# Editing a minibinder against a class I SAM-dependent methyltransferase

The target was a class I SAM-dependent methyltransferase from the Bacteroidota/Chlorobiota group. Its site combined a strand, nearby loops and helices, with aromatic side chains flanked by charged ones.

Target sequence: MDQEAYLSRSQEYKHYAKHENDIHDPAYRDFVAPCTTFVKAHIPKDRKGLDYGAGPGPVISAVLQEAGYSMVEYDPFFNPNVQVLDDSYDFVVCSEVAEHFHDVKGEFERLCRRVHPASRGNDGQGYILLMTRLWSHEIDFAHWHYRRDPTHVFIYHRDTMQWIAQWLGLELVLSESQFTVMRRWND

Starting binder, 64 residues: MERKVVMELFRLDPDRLVRLEVDDDGTVYVLVIDVETGEVLEDEEIGSEDDPGETFEAALDYVR

In silico complex, binder last:
């Protein structure tokens, strides 16, 4: 791995700051709708979520808070209180972040550890919700603009998500072109 | 021995597809493929589907 291919932390900050999202922008709210719709349909409103890598404009947190969910936000640049990562949550959202993981193994292990597992008597939790573009063989990978973004250090395929789920002992609930849901169950 | 693709990862620079394939015995191989030409640059045994965490960690060395 050539470390010079990755942006420095200062360069990453500048890159993300240029893409400040307006939490009221209807287009961005529509973009995140697969995730927010899933949460509203499958997770009781009294549950608590973590928005991991929330960014400067945490649209998903805003939408879910408006719907009545308790949301905690973490971002290494914009909300860097690492102590929130010592807690566990009923669900974890990771939107537009997984493609930036430099330590993919460590980050997915962390996501798994931060979610309360589901069980027969408590089945409204255990969700890990990922919004990241998946590559597929129908896409001309060499010319795909999504992979050419200098902050996208990993590109995922549906098969990658299946392997990660199997590796961590998670159920792969769904995996679509922009939205993947995994679920942790109690052993 | 036929192989099945079980995972694909990408290295940004230089642009490489990193692919894991498993054979009928459960042996996992890593292939490094030039994205522009499709040329297989590396094809090596790296693990077993019985040890998915260790195998995944080994695969990440090819993308870091």
């Amino acid at each position: 791995m050539d470390q010079e291919a990755y942006l420095s932390r200062s360069q990453e900050y500048k890159h993300y700051a240029k893409h400040e999202n307006d939490i009221h922008d209807p287009a961005y709210r529509d973009f995140v709708a697969p995730c927010t719709t899933f949460v509203k349909a499958h997770i009781p409103k009294d549950r608590k979520g973590l928005d991991y890598g929330a960014g400067p404009g945490p649209v998903i947190s805003a939408v879910l808070q408006e719907a009545g969910y308790s949301m905690v936000e973490y971002d290494p640049f914009f909300n860097p209180n690492v102590q929130v990562l010592d807690d566990s949550y009923d669900f974890v959202v990771c939107s537009e972040v997984a493609e930036h993981f430099h330590d993919v193994k460590g980050e997915f292990e962390r996501l798994c550890r931060r979610v309360h597992p589901a069980s027969r008597g408590n089945d409204g939790q255990g969700y890990i919700l990922l919004m990241t573009r998946l590559w597929s063989h129908e896409i001309d990978f060499a010319h795909w603009h999504y992979r050419r973004d200098p902050t996208h250090v990993f590109i995922y395929h549906r098969d990658t998500m299946q392997w990660i789920a199997q590796w961590l002992g998670l159920e792969l609930v769904l995996s679509e072109s922009q939205f993947t849901v995994m679920r942790r169950w109690n052993d | 021995m036929e192989r099945k693709v079980v995972m694909e990862l990408f290295r940004l620079d230089p642009d490489r597809l990193v692919r894991l394939e498993v054979d009928d015995d459960g042996t996992v191989y890593v292939l490094v493929i030039d994205v522009e030409t499709g040329e297989v640059l590396e094809d090596e045994e790296i693990g077993s589907e019985d040890d998915p965490g260790e195998t995944f960690e080994a695969a990440l060395d090819y993308v870091r």

All structures and outcomes here were computed predictions, not experimental measurements. Each round edited the baseline, meaning the best design so far.

## Round 1: Met7→Leu, Glu8→Met, Glu36→Asp

On the binder's first strand, Met7 lay against target Thr160 and Trp163, while Glu8 touched target Trp135 and made a backbone hydrogen bond to Thr160. Binder Glu36 grazed target Ala142 and Arg147. Predicted binding was about level with the baseline, which was kept. These positions lost the hydrogen bond and their Trp163 and Arg147 contacts, apparently at little net cost.

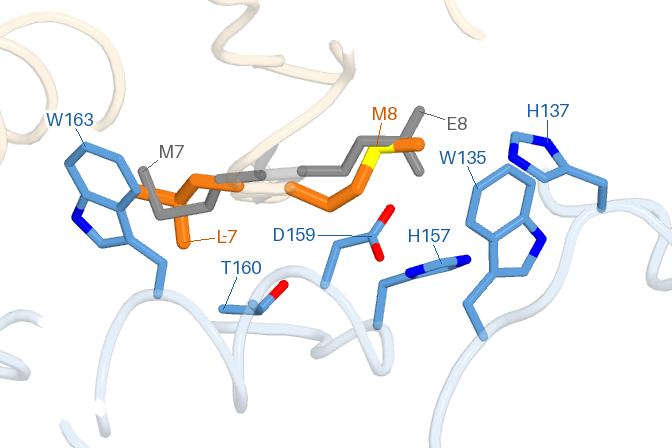
Glu8→Met and Met7→Leu near target Trp135, Thr160 and Trp163, with old side chains gray, new ones orange and target residues blue. The close-ups each come from a single predicted structure, whose polar contacts are dashed; the description keeps to bonds found in a majority of the models.

## Round 2: Met7→Ala, Leu12→Tyr, Glu57→Met

Binder Met7 touched target Thr160 and Trp163, Leu12 skimmed the target around Asp149, and Glu57 met target Lys105. The edits were predicted to harm binding and were dropped. No reliable pose emerged, though alanine may have removed useful packing.

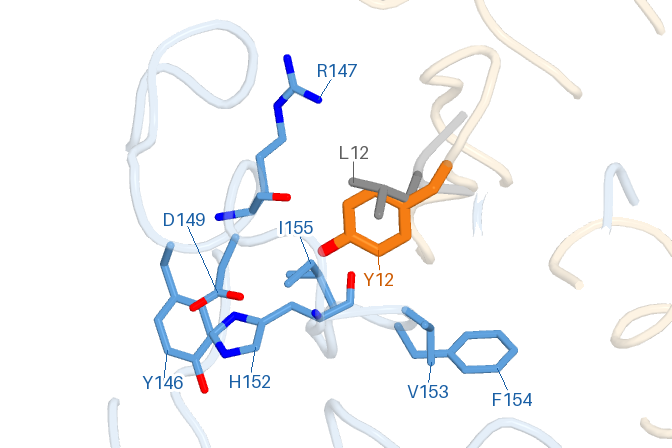
Leu12→Tyr, laid onto the earlier pose, near target Arg147, Asp149 and His152.

## Round 3: Phe10→Trp, Glu57→Trp, Arg64→Met

Binder Phe10 nestled among target Trp135, Phe141 and Ile155, Glu57 met target Lys105, and Arg64 shared a backbone hydrogen bond with target Met1. The modelled association weakened, so the baseline stayed. Placement was uncertain; the bulky tryptophans may have fitted poorly.

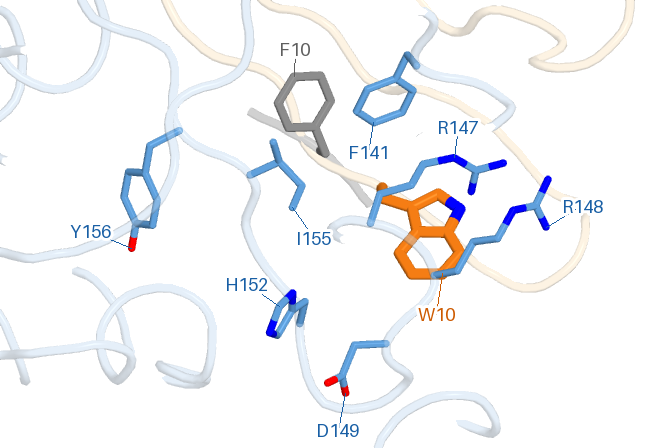
Phe10→Trp near target Phe141, Arg147 and Ile155.

## Round 4: Phe10→Ile, Leu17→Gln

Binder Phe10 occupied that same hydrophobic patch, while Leu17, on the second strand, had no consistent target partner. Binding was expected to roughly hold, and the baseline remained. Ile10 touched target Phe141, Phe154 and Ile155, and Gln17 reached Phe141, suggesting that this patch did not strictly require a ring.

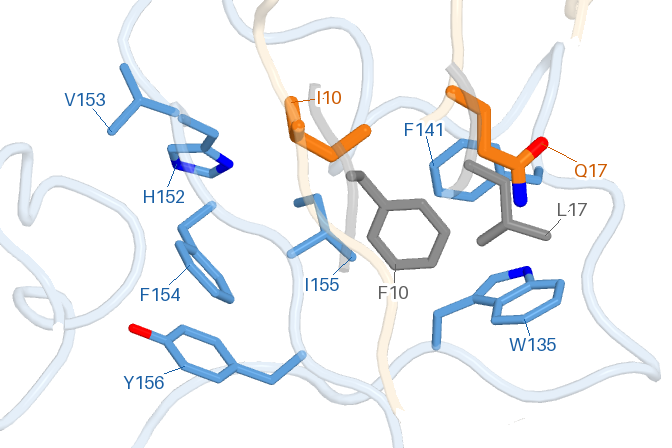
Phe10→Ile and Leu17→Gln near target Phe141, Phe154 and Ile155.

## Round 5: Glu36→Val, Gly53→Trp, Val63→Phe

Binder Glu36 grazed target Ala142 and Arg147, helical Gly53 brushed target Lys105 and Trp167, and Val63 touched target Met1 and Phe154. The predicted interface was worse, and the edits were discarded. Without a dependable pose, crowding by the new rings was only a possibility.

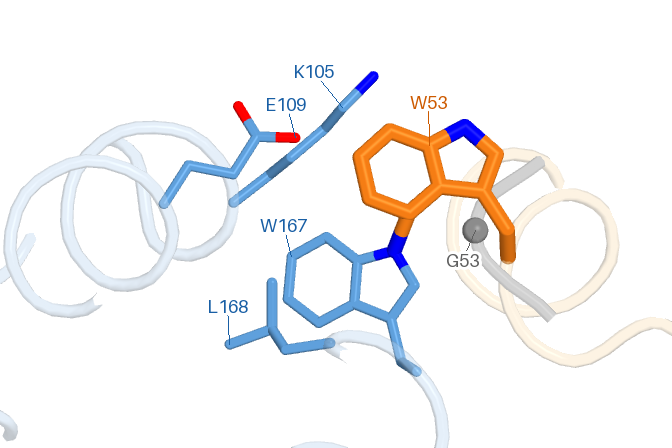
Gly53→Trp near target Lys105 and Trp167.

## Round 6: Asp15→Gln, Gly53→Tyr

Binder loop residue Asp15 formed a salt bridge with target Arg147, and Gly53 lay lightly against target Lys105 and Trp167. Predicted binding was far inferior, so the baseline stood. The pose was unresolved; lost charge pairing, added bulk or both could have been responsible.

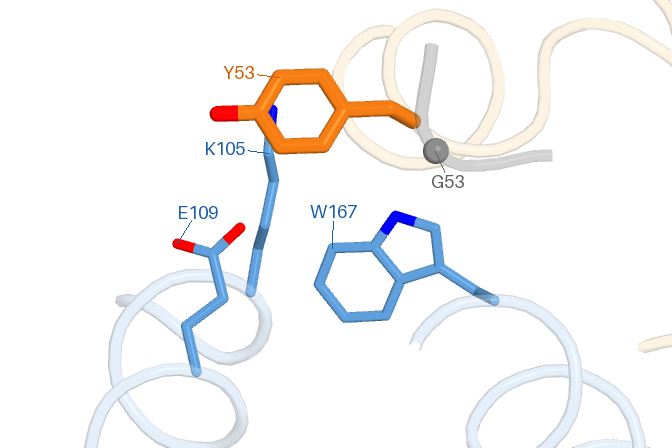
Gly53→Tyr near target Lys105, Glu109 and Trp167.

## Round 7: Glu8→Ala, Asp15→Asn, Phe56→Asp

Binder Glu8 contacted target Trp135 and Thr160, Asp15 paired with target Arg147, and helical Phe56 sat among target Val104, Lys105, Trp163 and Trp167. The edits were predicted to be very damaging and were dropped. No trustworthy pose resulted, but putting a carboxylate among hydrophobic groups while removing a salt bridge was plausibly costly.

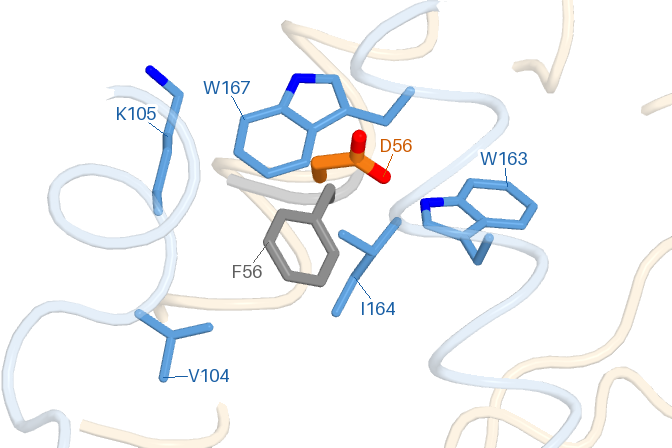
Phe56→Asp, laid onto the earlier pose, near target Val104, Trp163 and Trp167.

## Round 8: Met7→Val, Leu60→Tyr, Val63→Tyr

Binder Met7 touched target Thr160 and Trp163, while Leu60 and Val63 shared target Phe154, with Val63 also reaching target Met1. The computed association weakened, leaving the baseline unchanged. The binder could not be placed reliably; two tyrosines may have overcrowded Phe154.

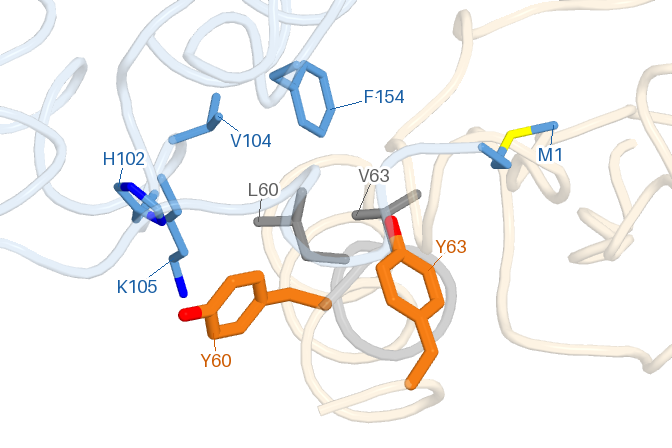
Leu60→Tyr and Val63→Tyr near target Met1, Val104 and Phe154.

## Round 9: Leu20→Trp, Val28→His

Leu20 and Val28, on the binder's second and third strands, only grazed target Trp163. Binding was expected to fall, and neither edit was kept. No reliable contacts were available to explain this, though larger side chains might have disturbed the binder's own packing.

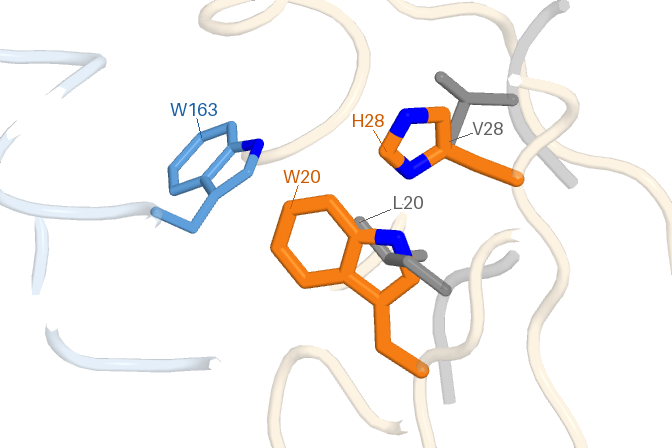
Leu20→Trp and Val28→His near target Trp163.

## Round 10: Leu20→Phe, Glu36→Arg, Val63→Ile

Binder Leu20 brushed target Trp163, Glu36 skimmed target Ala142 and Arg147, and Val63 touched target Met1 and Phe154. The modelled interface was poorer, so the baseline stayed. An uncertain pose left the cause open.

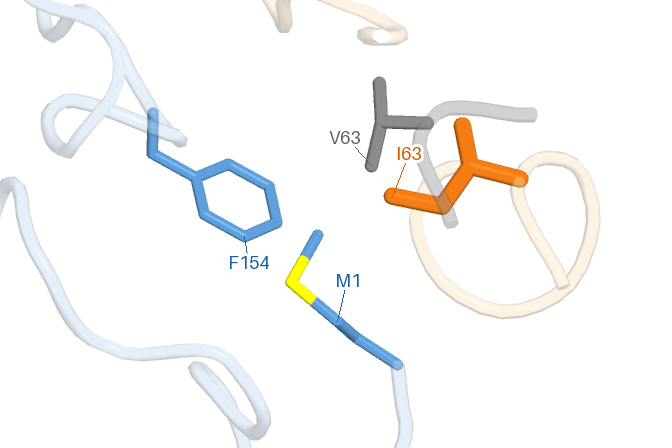
Val63→Ile near target Met1 and Phe154.

## Round 11: Val6→Thr, Phe56→Tyr, Leu60→Lys

Binder Val6 rested on target Trp163, Phe56 on the target patch around Trp163 and Trp167, and Leu60 on target Phe154. The variant was predicted to bind far less well and was discarded. Its placement was unclear, but every edit added polarity at a hydrophobic contact, a likely liability.

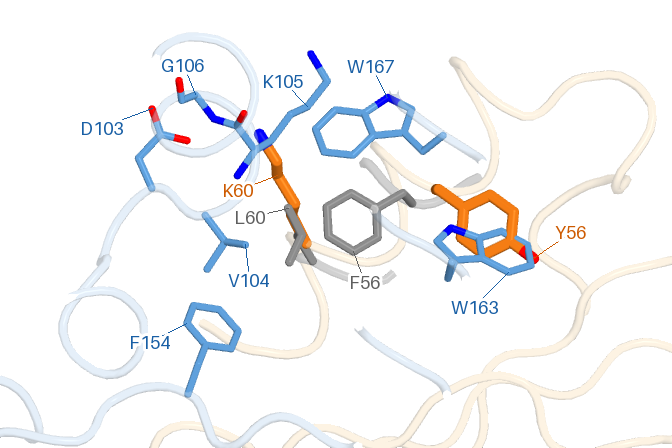
Phe56→Tyr and Leu60→Lys, laid onto the earlier pose, near target Phe154, Trp163 and Trp167.

## Round 12: Phe10→Ile, Phe56→Lys

Binder Phe10 occupied the patch around target Phe141, and Phe56 the one around target Trp163. The pair was predicted to hurt binding severely and was dropped. No firm pose emerged. Since Ile10 had been tolerated alongside Gln17, charge at position 56 was the likelier cause.

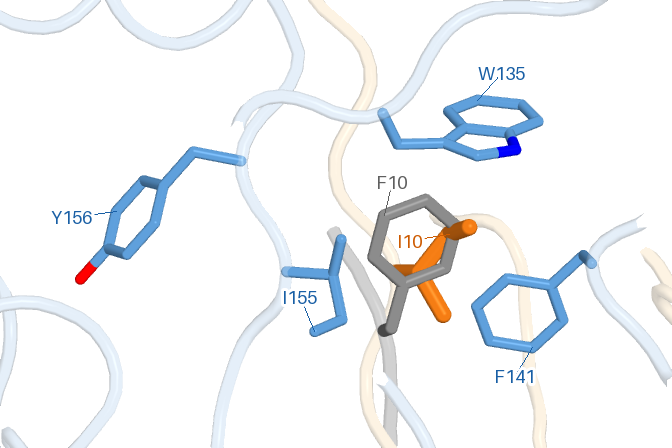
Phe10→Ile near target Trp135, Phe141 and Ile155.

## Round 13: Asp15→Glu, Glu57→Arg

Binder Asp15 paired with target Arg147, and Glu57 leaned on target Lys105. The modelled association hardly changed, and the baseline remained. Glu15 preserved the salt bridge, suggesting that either acid could serve. Arg57 brought like charge near Lys105, while binder Phe56 lost target Val104 and Lys105, and Pro52 gained target Gln166.

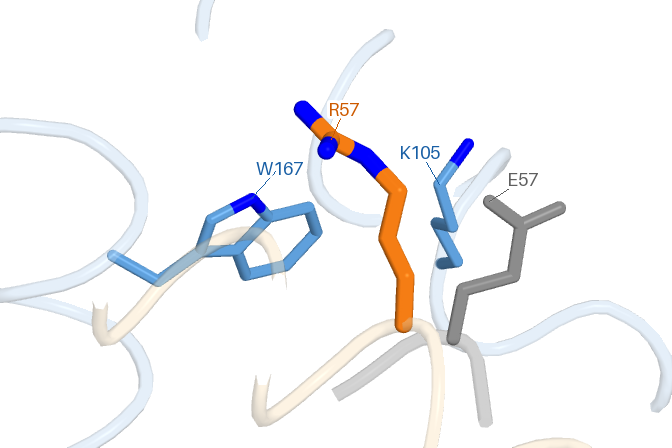
Glu57→Arg near target Lys105 and Trp167.

## Round 14: Phe10→Tyr, Leu12→Asn, Glu57→Asp

Binder Phe10 touched target Trp135, Phe141 and Ile155, loop residue Leu12 grazed target Ala5, Arg147, Asp149 and His152, and Glu57 met target Lys105. Binding was expected to rise, and this variant became the baseline.

Tyr10 retained Phe141 and Ile155 and hydrogen-bonded to target Arg147, while Asn12 bonded to the backbone of target Asp149. Their backbones also paired with target Ile155 and Val153, respectively, and Asp57 formed a salt bridge with Lys105. Better polar matching may have seated the strand and loop, although no edit was tested alone.

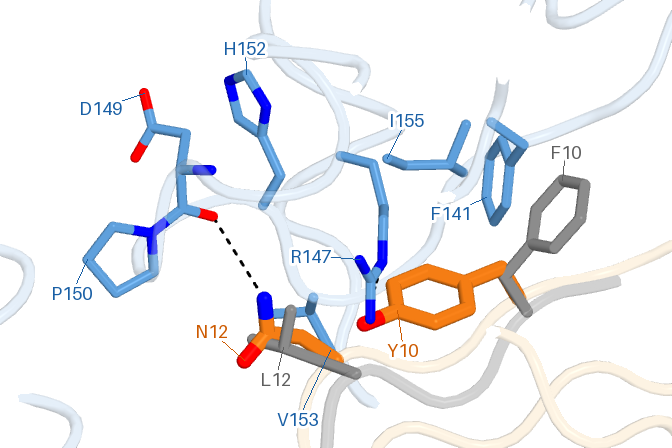
Phe10→Tyr and Leu12→Asn near target Arg147, Asp149, Val153 and Ile155.

## Round 15: Met7→Leu, Asn12→Arg

Binder Met7 touched target Thr160 and Trp163, and Asn12 bonded to target Asp149 and Val153. Predicted binding was inferior, so both edits were dropped. Those partners persisted, and Arg12 added target Ala5, Pro150 and His152. However, packing against Val153 disappeared, as did a backbone hydrogen bond between binder Glu8 and target His157. These losses may have outweighed the gains.

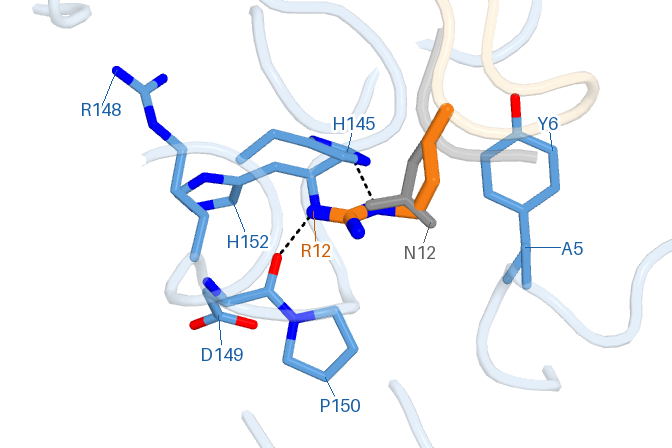
Asn12→Arg near target Ala5, Asp149, Pro150 and His152.

## Round 16: Val22→Ala, Asp24→Glu

Neither Val22, on the binder's second strand, nor Asp24, in the following loop, consistently touched the target. The pair was predicted to benefit binding greatly and was carried forward.

The new residues also lacked steady target contacts, so direct interactions did not explain the gain. Elsewhere, binder Val6 and Asn12 gained hydrogen bonds to target Trp163 and His152, respectively, and Phe56 reached target Ile164, while binder Val35 lost its packing against the target. A subtle adjustment of the binder's fold may have been responsible.

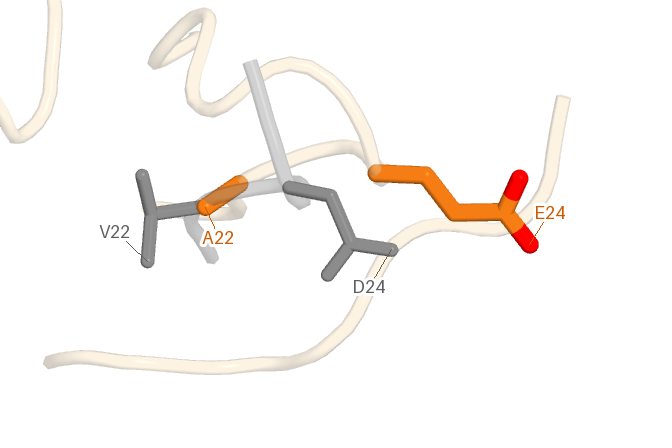
Val22→Ala and Asp24→Glu, with no target residue close enough to draw.

## The final design

The best design came from round 16 and was predicted to bind far better than the start, with a confidently modelled interface. It carried Phe10→Tyr, Leu12→Asn, Val22→Ala, Asp24→Glu and Glu57→Asp.

Final sequence: MERKVVMELYRNDPDRLVRLEADEDGTVYVLVIDVETGEVLEDEEIGSEDDPGETFDAALDYVR

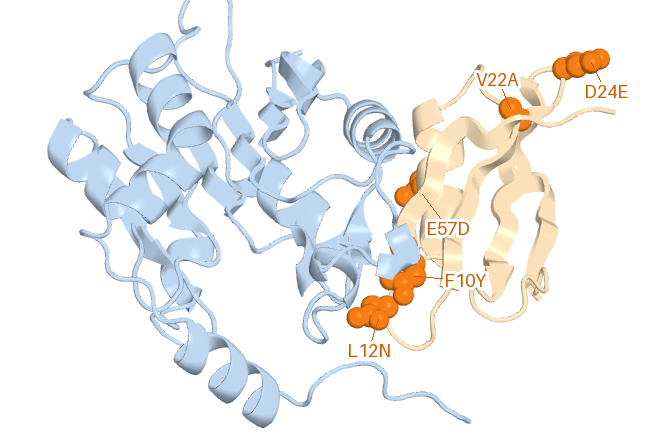
The whole final complex, with the target pale blue, the binder pale orange and side chains that differ from the start as orange spheres.

## What this target wanted from a binder

The predictions favored hydrophobic cover for the target's aromatic residues. Binder Val6, Met7, Pro52 and Phe56 gathered around target Trp163, Phe56 and Leu60 met target Trp167, and Leu9 and Val63 covered target Phe154.

They also favored precise polar contacts, with the backbones of binder positions 8, 10 and 12 paired to target His157, Ile155 and Val153. The preferred binder had a hydrogen-bonding aromatic at 10, a small amide at 12 and an acid at 15 facing target Arg147. Binder Asp57 complemented target Lys105, although negative charge there appeared optional. Ala22 and Glu24 helped as a pair from outside the interface.

The predictions disfavored combinations that made binder position 56 charged or more polar, neutralized 15, or added bulk at 20, 53 or 63. Because edits always came in groups, each of these position-level preferences remained an inference.